A binder for this site on tubulin-specific chaperone A has to solve two problems at once. The helical surface exposes nonpolar side chains, including methionine, proline and valine, but they lie among carboxylates and basic groups that are costly to strip of water. Covering the first kind means accommodating the second.

Target sequence: MDLKRQVKVKTGVVKRLRKELAMYEQEKIQNDKRVEDMKASGADTYDVRQAERVADESAMMIPDCKVRFEAAIVDLQNLTDAEKENEEINGTEEFKLALEALEG

Starting nanobody (VHH): EVQLVESGGRLVRTGGSLRLSCAASGSTSSIYRVGWFRQAPGKEREVVALILIEEGLTWHADFVKGRFTISRDNAKNTVYLQMNSLKPEDTAVYYCAAQVYDVRDLYWGQGTQVTVSS

A model of the two together, with the target as the first chain:
């Protein structure tokens, strides 16, 4: 895989995981609210437990995504650092987008 | 099918150390993610630490960072939680949970009680 494609692929991973982390954080908020609303309305204890299990499953996705995101950031950072003096790539749109993804 | 058994929970003094074990049996080759949760009386269950089996990547919640360490022994299908510098607020039932490929649901152990006294 050539360097421009490698930069583009690793940039995409960072951007996707950042977006997915935000989505999982919202899912967790929604699931916690569902549990809270069910308790407040006096829902059956069995149904509350099922909603709590769903919330636990979604809560695990956030740390999973965080650790994968941090690994992806390091991976992209290492590539851009290694190639920052490479004139074949350091002026490309792919390289610019990679640096932007690393900043947020 | 996966079964999880936690062990190692006991009473310890503040500042003490403890190692919890989560032994897996059954279709263990399909496990890709294992986490430790805890639940104190009257509180909601919370994730403490996570290990991604294939990648070997680990995560620890901020409230235990630097004190707890998740690890595993590949040969024994066992995940550990090393707990150092224990505080009374660490008192809880600790559960391990595993996730297998193609299933979002978690397999849970029965829990092991950790009590930290003053």
């Amino acid at each position: 895989m050539d360097l421009k494609r490698q930069v583009k692929v690793k940039t995409g991973v960072v951007k996707r995981l950042r977006k997915e982390l935000a989505m999982y954080e919202q899912e967790k908020i929604q699931n916690d609210k569902r549990v809270e609303d069910m308790k407040a309305s006096g829902a059956d204890t069995y149904d509350v437990r099922q909603a709590e299990r769903v919330a636990d499953e979604s809560a695990m996705m956030i740390p999973d995504c965080k650790v994968r995101f941090e690994a992806a950031i390091v991976d992209l950072q290492n590539l851009t650092d290694a190639e920052k003096e490479n004139e074949e790539i350091n002026g490309t749109e792919e390289f610019k987008l990679a640096l932007e993804a690393l900043e947020g | 099918e996966v079964q999880l058994v936690e062990s190692g929970g006991r009473l310890v003094r503040t500042g003490g150390s403890l190692r919890l074990s989560c032994a897996a049996s059954g279709s263990t080759s399909s496990i890709y993610r294992v986490g430790w949760f805890r639940q104190a009386p009257g509180k909601e269950r919370e994730v403490v630490a996570l290990i991604l089996i294939e990648e070997g990547l680990t995560w620890h919640a901020d409230f235990v960072k630097g004190r707890f360490t998740i690890s595993r022994d590949n040969a024994k299908n066992t995940v550990y939680l090393q707990m150092n510098s224990l505080k009374p607020e660490d008192t809880a039932v600790y559960y391990c949970a595993a996730q297998v490929y193609d299933v979002r649901d978690l397999y849970w152990g029965q829990g092991t009680q950790v009590t930290v006294s003053s």

All structures and binding outcomes here are computed predictions, and none has been tested by experiment. Residues are numbered sequentially along each chain, not by an antibody scheme. Each step alters the reference, meaning the best design so far, and is compared with it.

As far as predicted binding goes, the first step, V100L with D105H, is neutral. In the binder's CDR3, position 100 makes no lasting target contact as either valine or leucine. Asp105 sits near the like charge of target Glu57, and histidine removes that pairing but only grazes the glutamate. Elsewhere, binder Tyr32 gains a hydrogen bond to target Arg68, while binder Glu44 comes near another acid, target Glu36. These effects may offset one another. The starting design remains the reference.

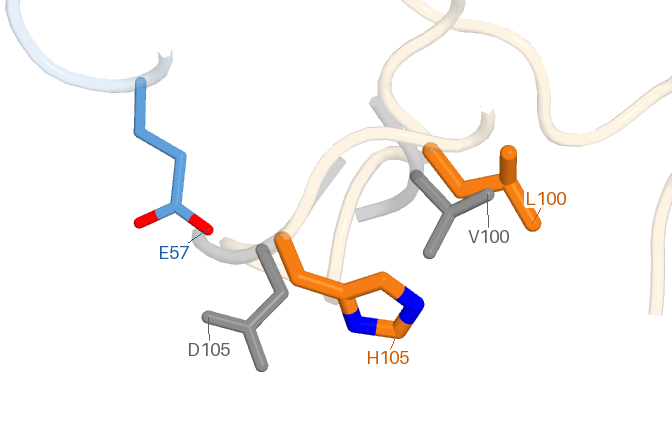
D105H and V100L are shown with target Glu57, with old side chains in gray, new ones in orange and target residues in blue. In every panel, a dashed line is a polar contact in that particular model; the text counts only contacts that most of the models share.

Bearing G35A and R104K, the binder is predicted to bind with about the same strength. The added methyl at CDR1 position 35 turns a marginal touch on target Met60 into packing, while either base at CDR3 position 104 merely brushes target Glu57. Binder Val47 and Leu57 also pick up target Ala59 and Ala71, respectively. The extra packing brings no evident benefit, and neither substitution is kept.

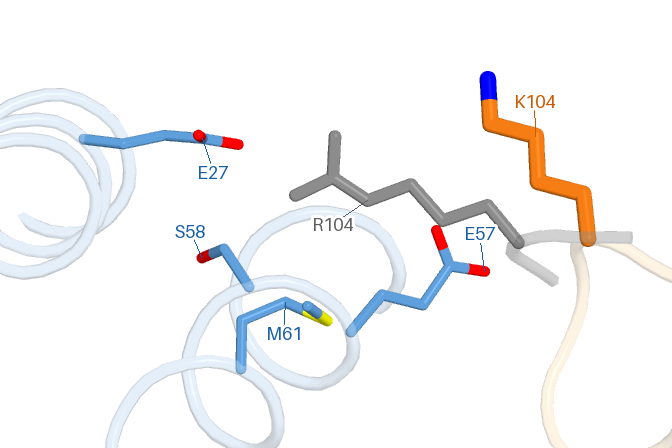
R104K is shown with target Glu27, Glu57, Ser58 and Met61.

Modelling Y32E, R33K and R104I together suggests better binding. In CDR1, Tyr32 has no stable partner, whereas Glu32 forms a salt bridge with target Arg68, despite lying near target Asp64. Lys33 does what the arginine does, resting against target Met60 and Asp64 and pairing with the latter's charge. Position 104 still only skims target Glu57. Binder Trp59 gains contact with target Val67, and binder Leu52 loses contact with Asp64. The new salt bridge may contribute, but no single substitution can be credited. All three carry forward into the new reference.

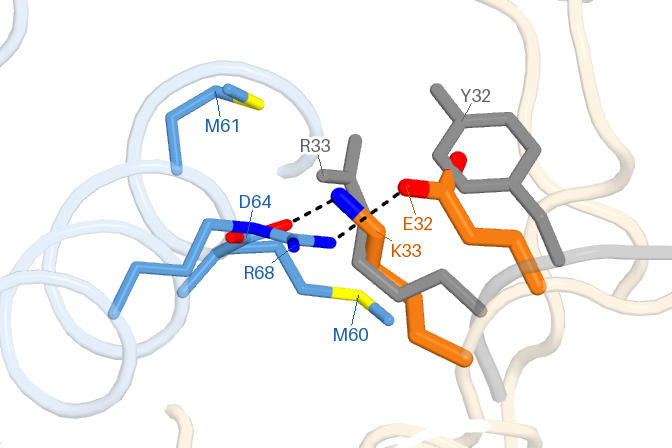
R33K and Y32E are shown with target Met60, Met61, Asp64 and Arg68.

For computed binding, E32K with T58W is neutral. Lys32 gives up both the bridge to target Arg68 and the unfavorable approach to target Asp64, and CDR2 position 58 hardly reaches target Val67 with either side chain. Binder Leu52 regains packing on Asp64 as binder Lys33 loses it. Binder Asp105 gains a salt bridge to target Arg53, while binder Glu44 leaves both an attraction to target Lys39 and a repulsion from target Glu52. The Glu32 bridge thus appears dispensable when other contacts can shift. The reference stands.

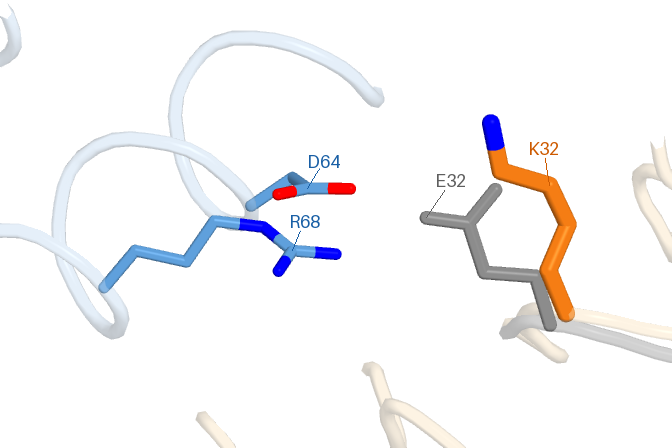
E32K is shown with target Asp64 and Arg68.

Carrying K33Y and E55Q, the binder is expected to bind far less strongly. In the reference, Lys33 pairs with target Asp64, and Glu55 in CDR2 pairs with target Arg68. Both replacements are uncharged, so losing these salt bridges is a plausible cause. The variant cannot be placed reliably on the target, which leaves its own contacts unknown.

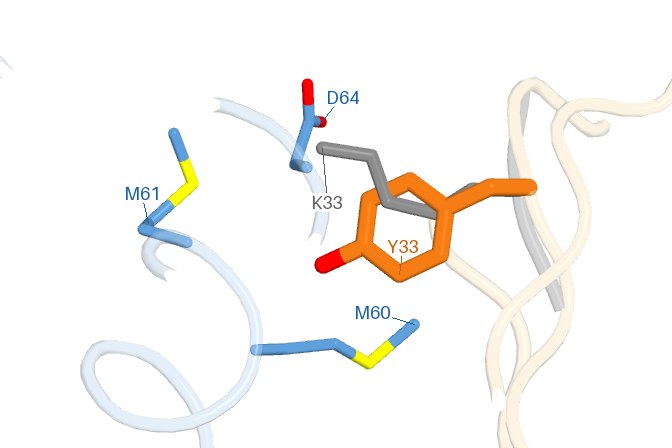
K33Y is laid onto the reference pose beside target Met60, Met61 and Asp64.

Evaluating L50W, T58L and I104N gives a prediction of much poorer binding. Leu50 in CDR2 nestles against target Met60, Pro63 and Asp64, whereas binder Thr58 and Ile104 make only glancing contacts. No dependable arrangement emerges for the variant. An indole may be too large for the leucine's space, although the other substitutions cannot be excluded.

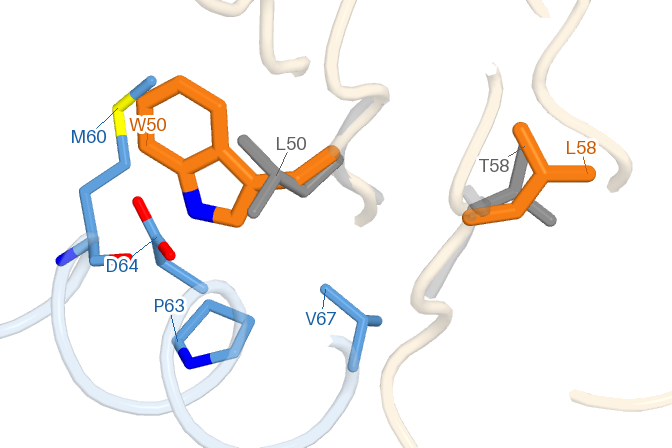
L50W and T58L are overlaid on the reference pose with target Met60, Pro63, Asp64 and Val67.

Where predicted binding is concerned, L52H with E55D is strongly detrimental. Binder Leu52 lies against target Val67 and Arg68, and binder Glu55 pairs with that same arginine. Histidine makes the packing surface more polar, and aspartate keeps the charge but shortens its reach by a methylene. Either could weaken CDR2's hold, though the variant's geometry is too uncertain to tell.

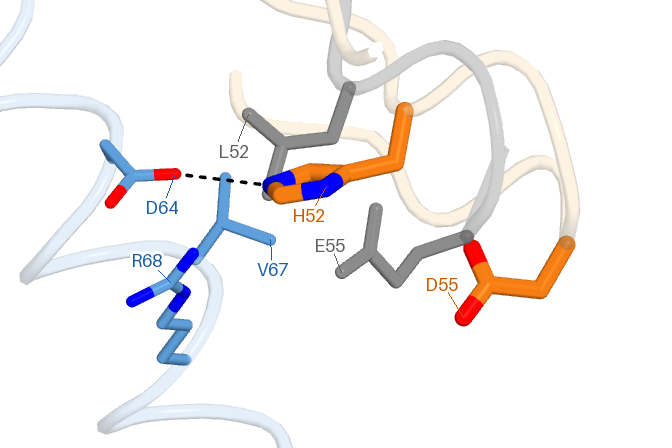
L52H and E55D are shown with target Asp64, Val67 and Arg68.

With V34T, L57H and D105F, the binder is modelled as binding far more weakly. In the reference, Val34 grazes target Met60, Leu57 covers target Val67, and Asp105 lies near target Glu57. The variant has no trustworthy placement. A polar ring against the valine is one possible cost, and removing the repulsion at position 105 does not rescue the combination.

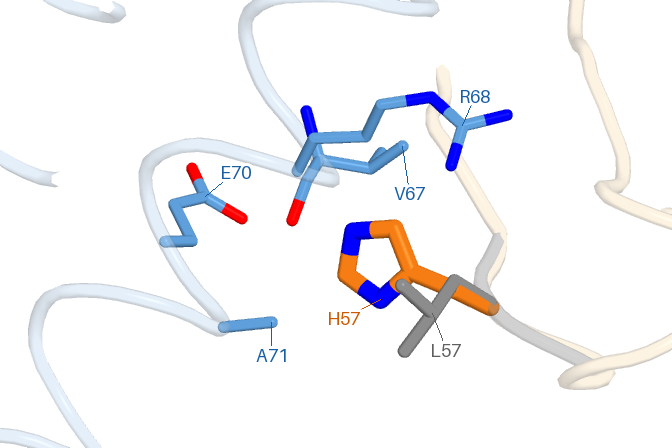
L57H is laid onto the reference pose with target Val67, Arg68, Glu70 and Ala71.

Modelling L50F with L52I points to much poorer binding. Together, these CDR2 leucines cover target Met60, Pro63, Asp64, Val67 and Arg68, while the variant yields no reliable contacts. Both replacements are hydrophobic, so shape probably matters: phenylalanine is larger and flatter, and isoleucine branches closer to the backbone.

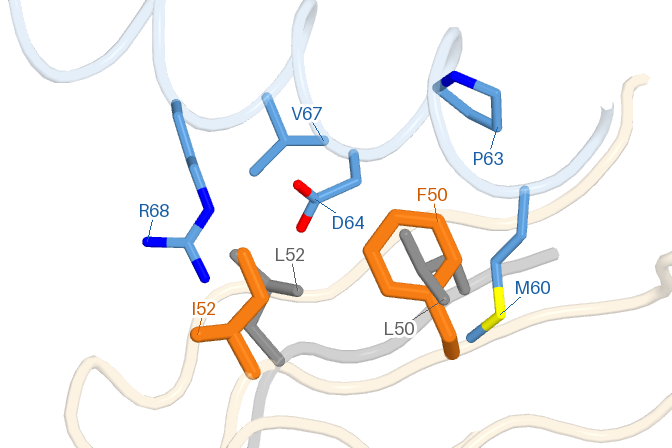
L50F and L52I are shown with target Met60, Pro63, Asp64, Val67 and Arg68.

In terms of expected binding, E32K with L57T is highly detrimental. Lys32 again loses the bridge to target Arg68, while Thr57 still sits against target Val67. Because E32K is tolerated alongside T58W, suspicion falls on the shorter, more polar threonine. Its contact survives, however, so the contacts alone do not explain so large a drop.

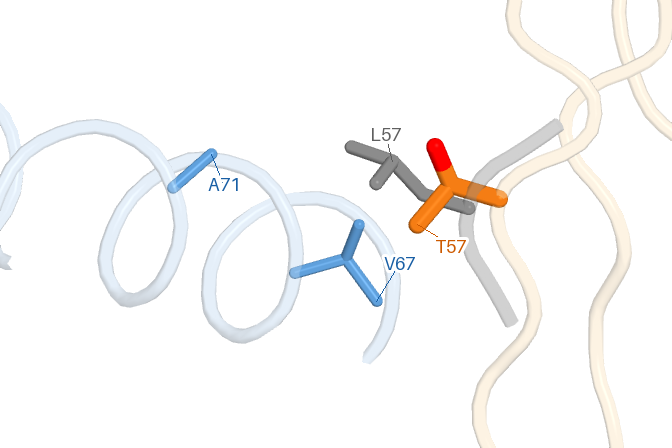
L57T is shown with target Val67 and Ala71.

Bearing L50I, L52F and I104L, the binder is predicted to bind far less strongly. Position 104 is peripheral in the reference, but Leu50 over target Met60 and Pro63, and Leu52 over target Val67 and Arg68, are central. Placing isoleucine and phenylalanine the other way round again leaves no convincing complex, which supports the inference that this surface prefers leucine's shape.

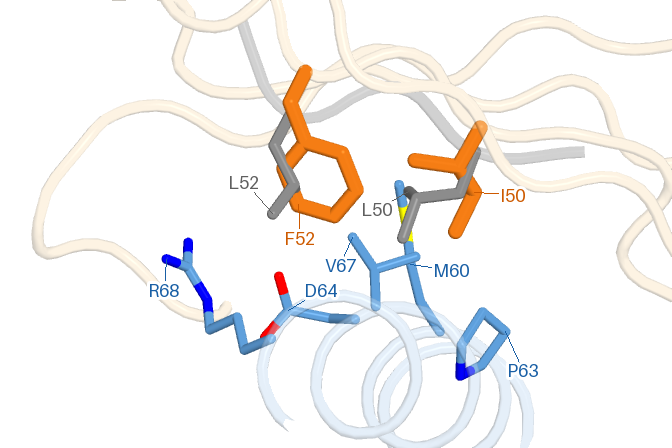
L50I and L52F are shown with target Met60, Pro63, Asp64, Val67 and Arg68.

The calculation for E32Y, K33R and Q99N suggests much poorer binding. The first two restore the starting CDR1, removing the charge that pairs with target Arg68, and the third shortens a CDR3 side chain that just brushes target Met61. No secure binding mode results. Since Tyr32 and Arg33 are accommodated in the starting design, the known contacts do not account for the size of this loss.

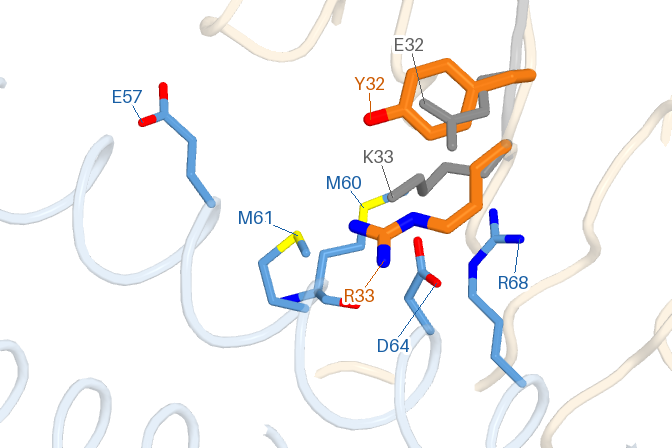
K33R and E32Y are overlaid on the reference pose with target Glu57, Met60, Met61, Asp64 and Arg68.

As far as computed binding goes, E32D with D102G is neutral. The shorter acid at position 32 still bridges to target Arg68 and still lies near target Asp64. CDR3 position 102 has no persistent target contact before or after, and binder Leu52 regains packing on Asp64. Either acid seems to serve at position 32, and the reference is unchanged.

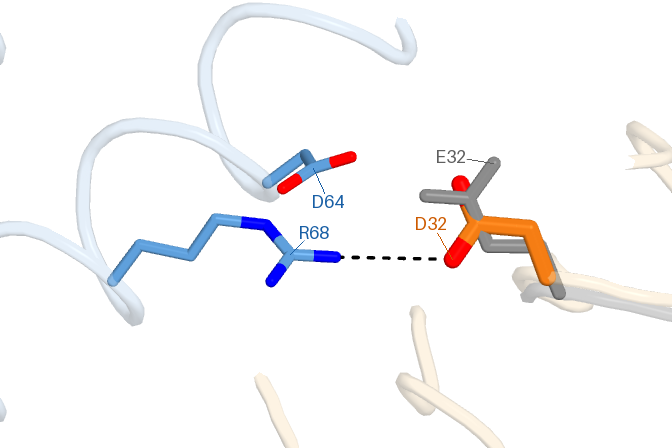
E32D is shown with target Asp64 and Arg68.

Carrying G35R and L52F, the binder is expected to bind much more weakly. Gly35 lies just within reach of target Met60, where alanine fits but a long, charged arginine may not. Phenylalanine also replaces the leucine resting on target Val67 and Arg68. Crowding at either position is plausible, but there is no reliable structure to confirm it.

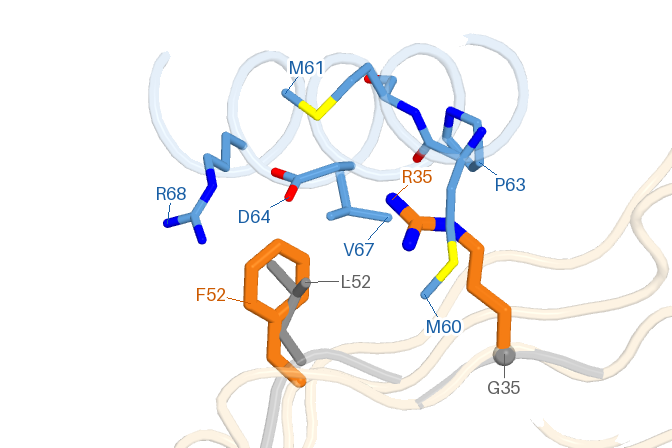
L52F and G35R are laid onto the reference pose with target Met60, Met61, Pro63, Asp64, Val67 and Arg68.

Modelling L52R, W59F and D105N suggests far poorer binding. Arginine would put a positive charge where binder Leu52 meets target Arg68, and phenylalanine offers less surface than binder Trp59 spreads over target Pro63 and Val67. These costs may outweigh any relief from removing the acid near target Glu57, though the variant's placement is unresolved.

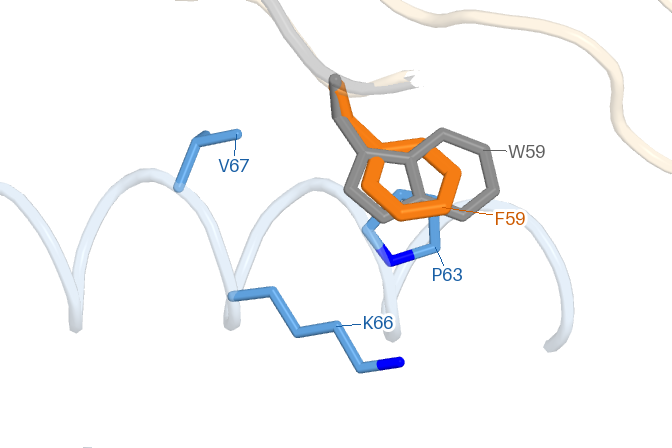
W59F is overlaid on the reference pose with target Pro63, Lys66 and Val67.

For predicted binding, Q99N with D105H is beneficial. His105 replaces a like-charge encounter with a hydrogen bond to target Glu57, while Asn99 gives up a faint touch on target Met61. Binder Ile104 now packs against Met61, the backbone of binder Leu106 hydrogen-bonds to Glu57, and framework Val47 meets target Ala59. CDR3 appears to settle more snugly. Yet D105H is neutral with V100L in the starting design, and Q99N accompanies a large loss with the CDR1 reversions, so the gain probably depends on context. Both substitutions enter the reference.

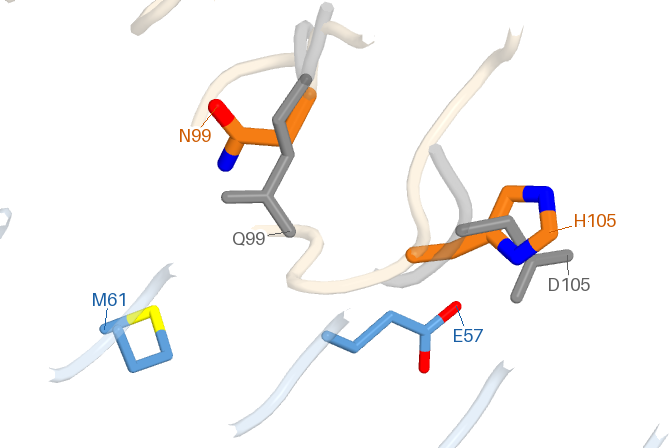
D105H and Q99N are shown with target Glu57 and Met61.

With L52Y and W59F, the binder is predicted to bind far less strongly than this new reference. Tyrosine puts a bulky, polar-tipped ring where Leu52 meets target Val67 and Arg68, and phenylalanine shrinks the aromatic cover over target Pro63 and Val67. Either may spoil the fit, but the complex is too uncertain to separate them. Neither is kept.

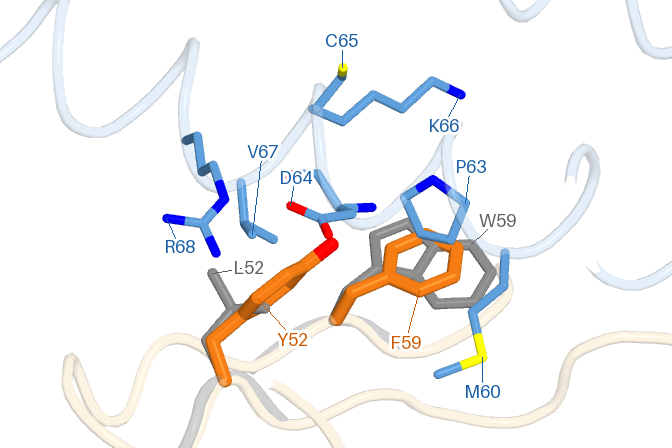
L52Y and W59F are laid onto the reference pose with target residues including Pro63, Asp64, Val67 and Arg68.

The best design overall carries Y32E, R33K, Q99N, R104I and D105H. It is predicted to bind far better than the starting nanobody, and its interface is modelled with confidence.

Final sequence: EVQLVESGGRLVRTGGSLRLSCAASGSTSSIEKVGWFRQAPGKEREVVALILIEEGLTWHADFVKGRFTISRDNAKNTVYLQMNSLKPEDTAVYYCAANVYDVIHLYWGQGTQVTVSS

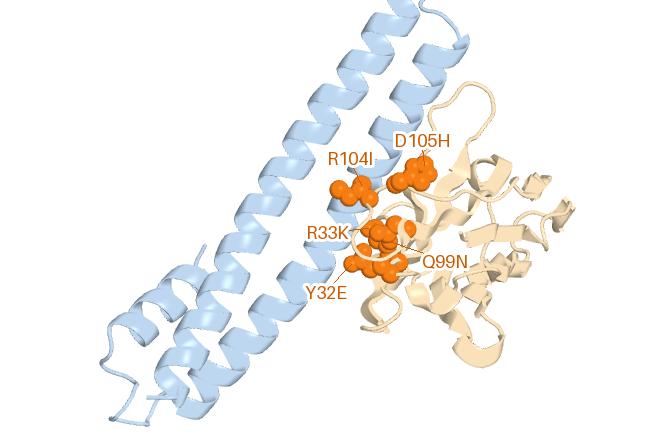
The whole final complex is shown with the target in pale blue, the binder in pale orange and the side chains that differ from the start as orange spheres.

Against this target, the predictions favor a closely fitted hydrophobic CDR2: Leu50 over target Met60 and Pro63, Leu52 and Leu57 over target Val67, and Trp59 across Pro63 and Val67. Every step that changes one of these fares much worse, although always with another substitution present. The framework extends this surface through Phe37, Val47 and Trp108, and its Arg45 pairs with target Asp56, but those positions go untested.

Around that core, the predictions favor polar partners for the target's charges: a base at binder position 33 for Asp64, and glutamate at 55 for Arg68, with an acid at 32 as an optional second partner. In CDR3, the preferred combination has Asn99, nonpolar Ile104 against target Met61, and His105 and the Leu106 backbone hydrogen-bonding to target Glu57. Binder positions 100 and 102 appear permissive. The changes to avoid, on this evidence, are reshaping the CDR2 leucines or making them polar, shrinking Trp59, putting a large residue at 35, and neutralizing positions 33 and 55 together.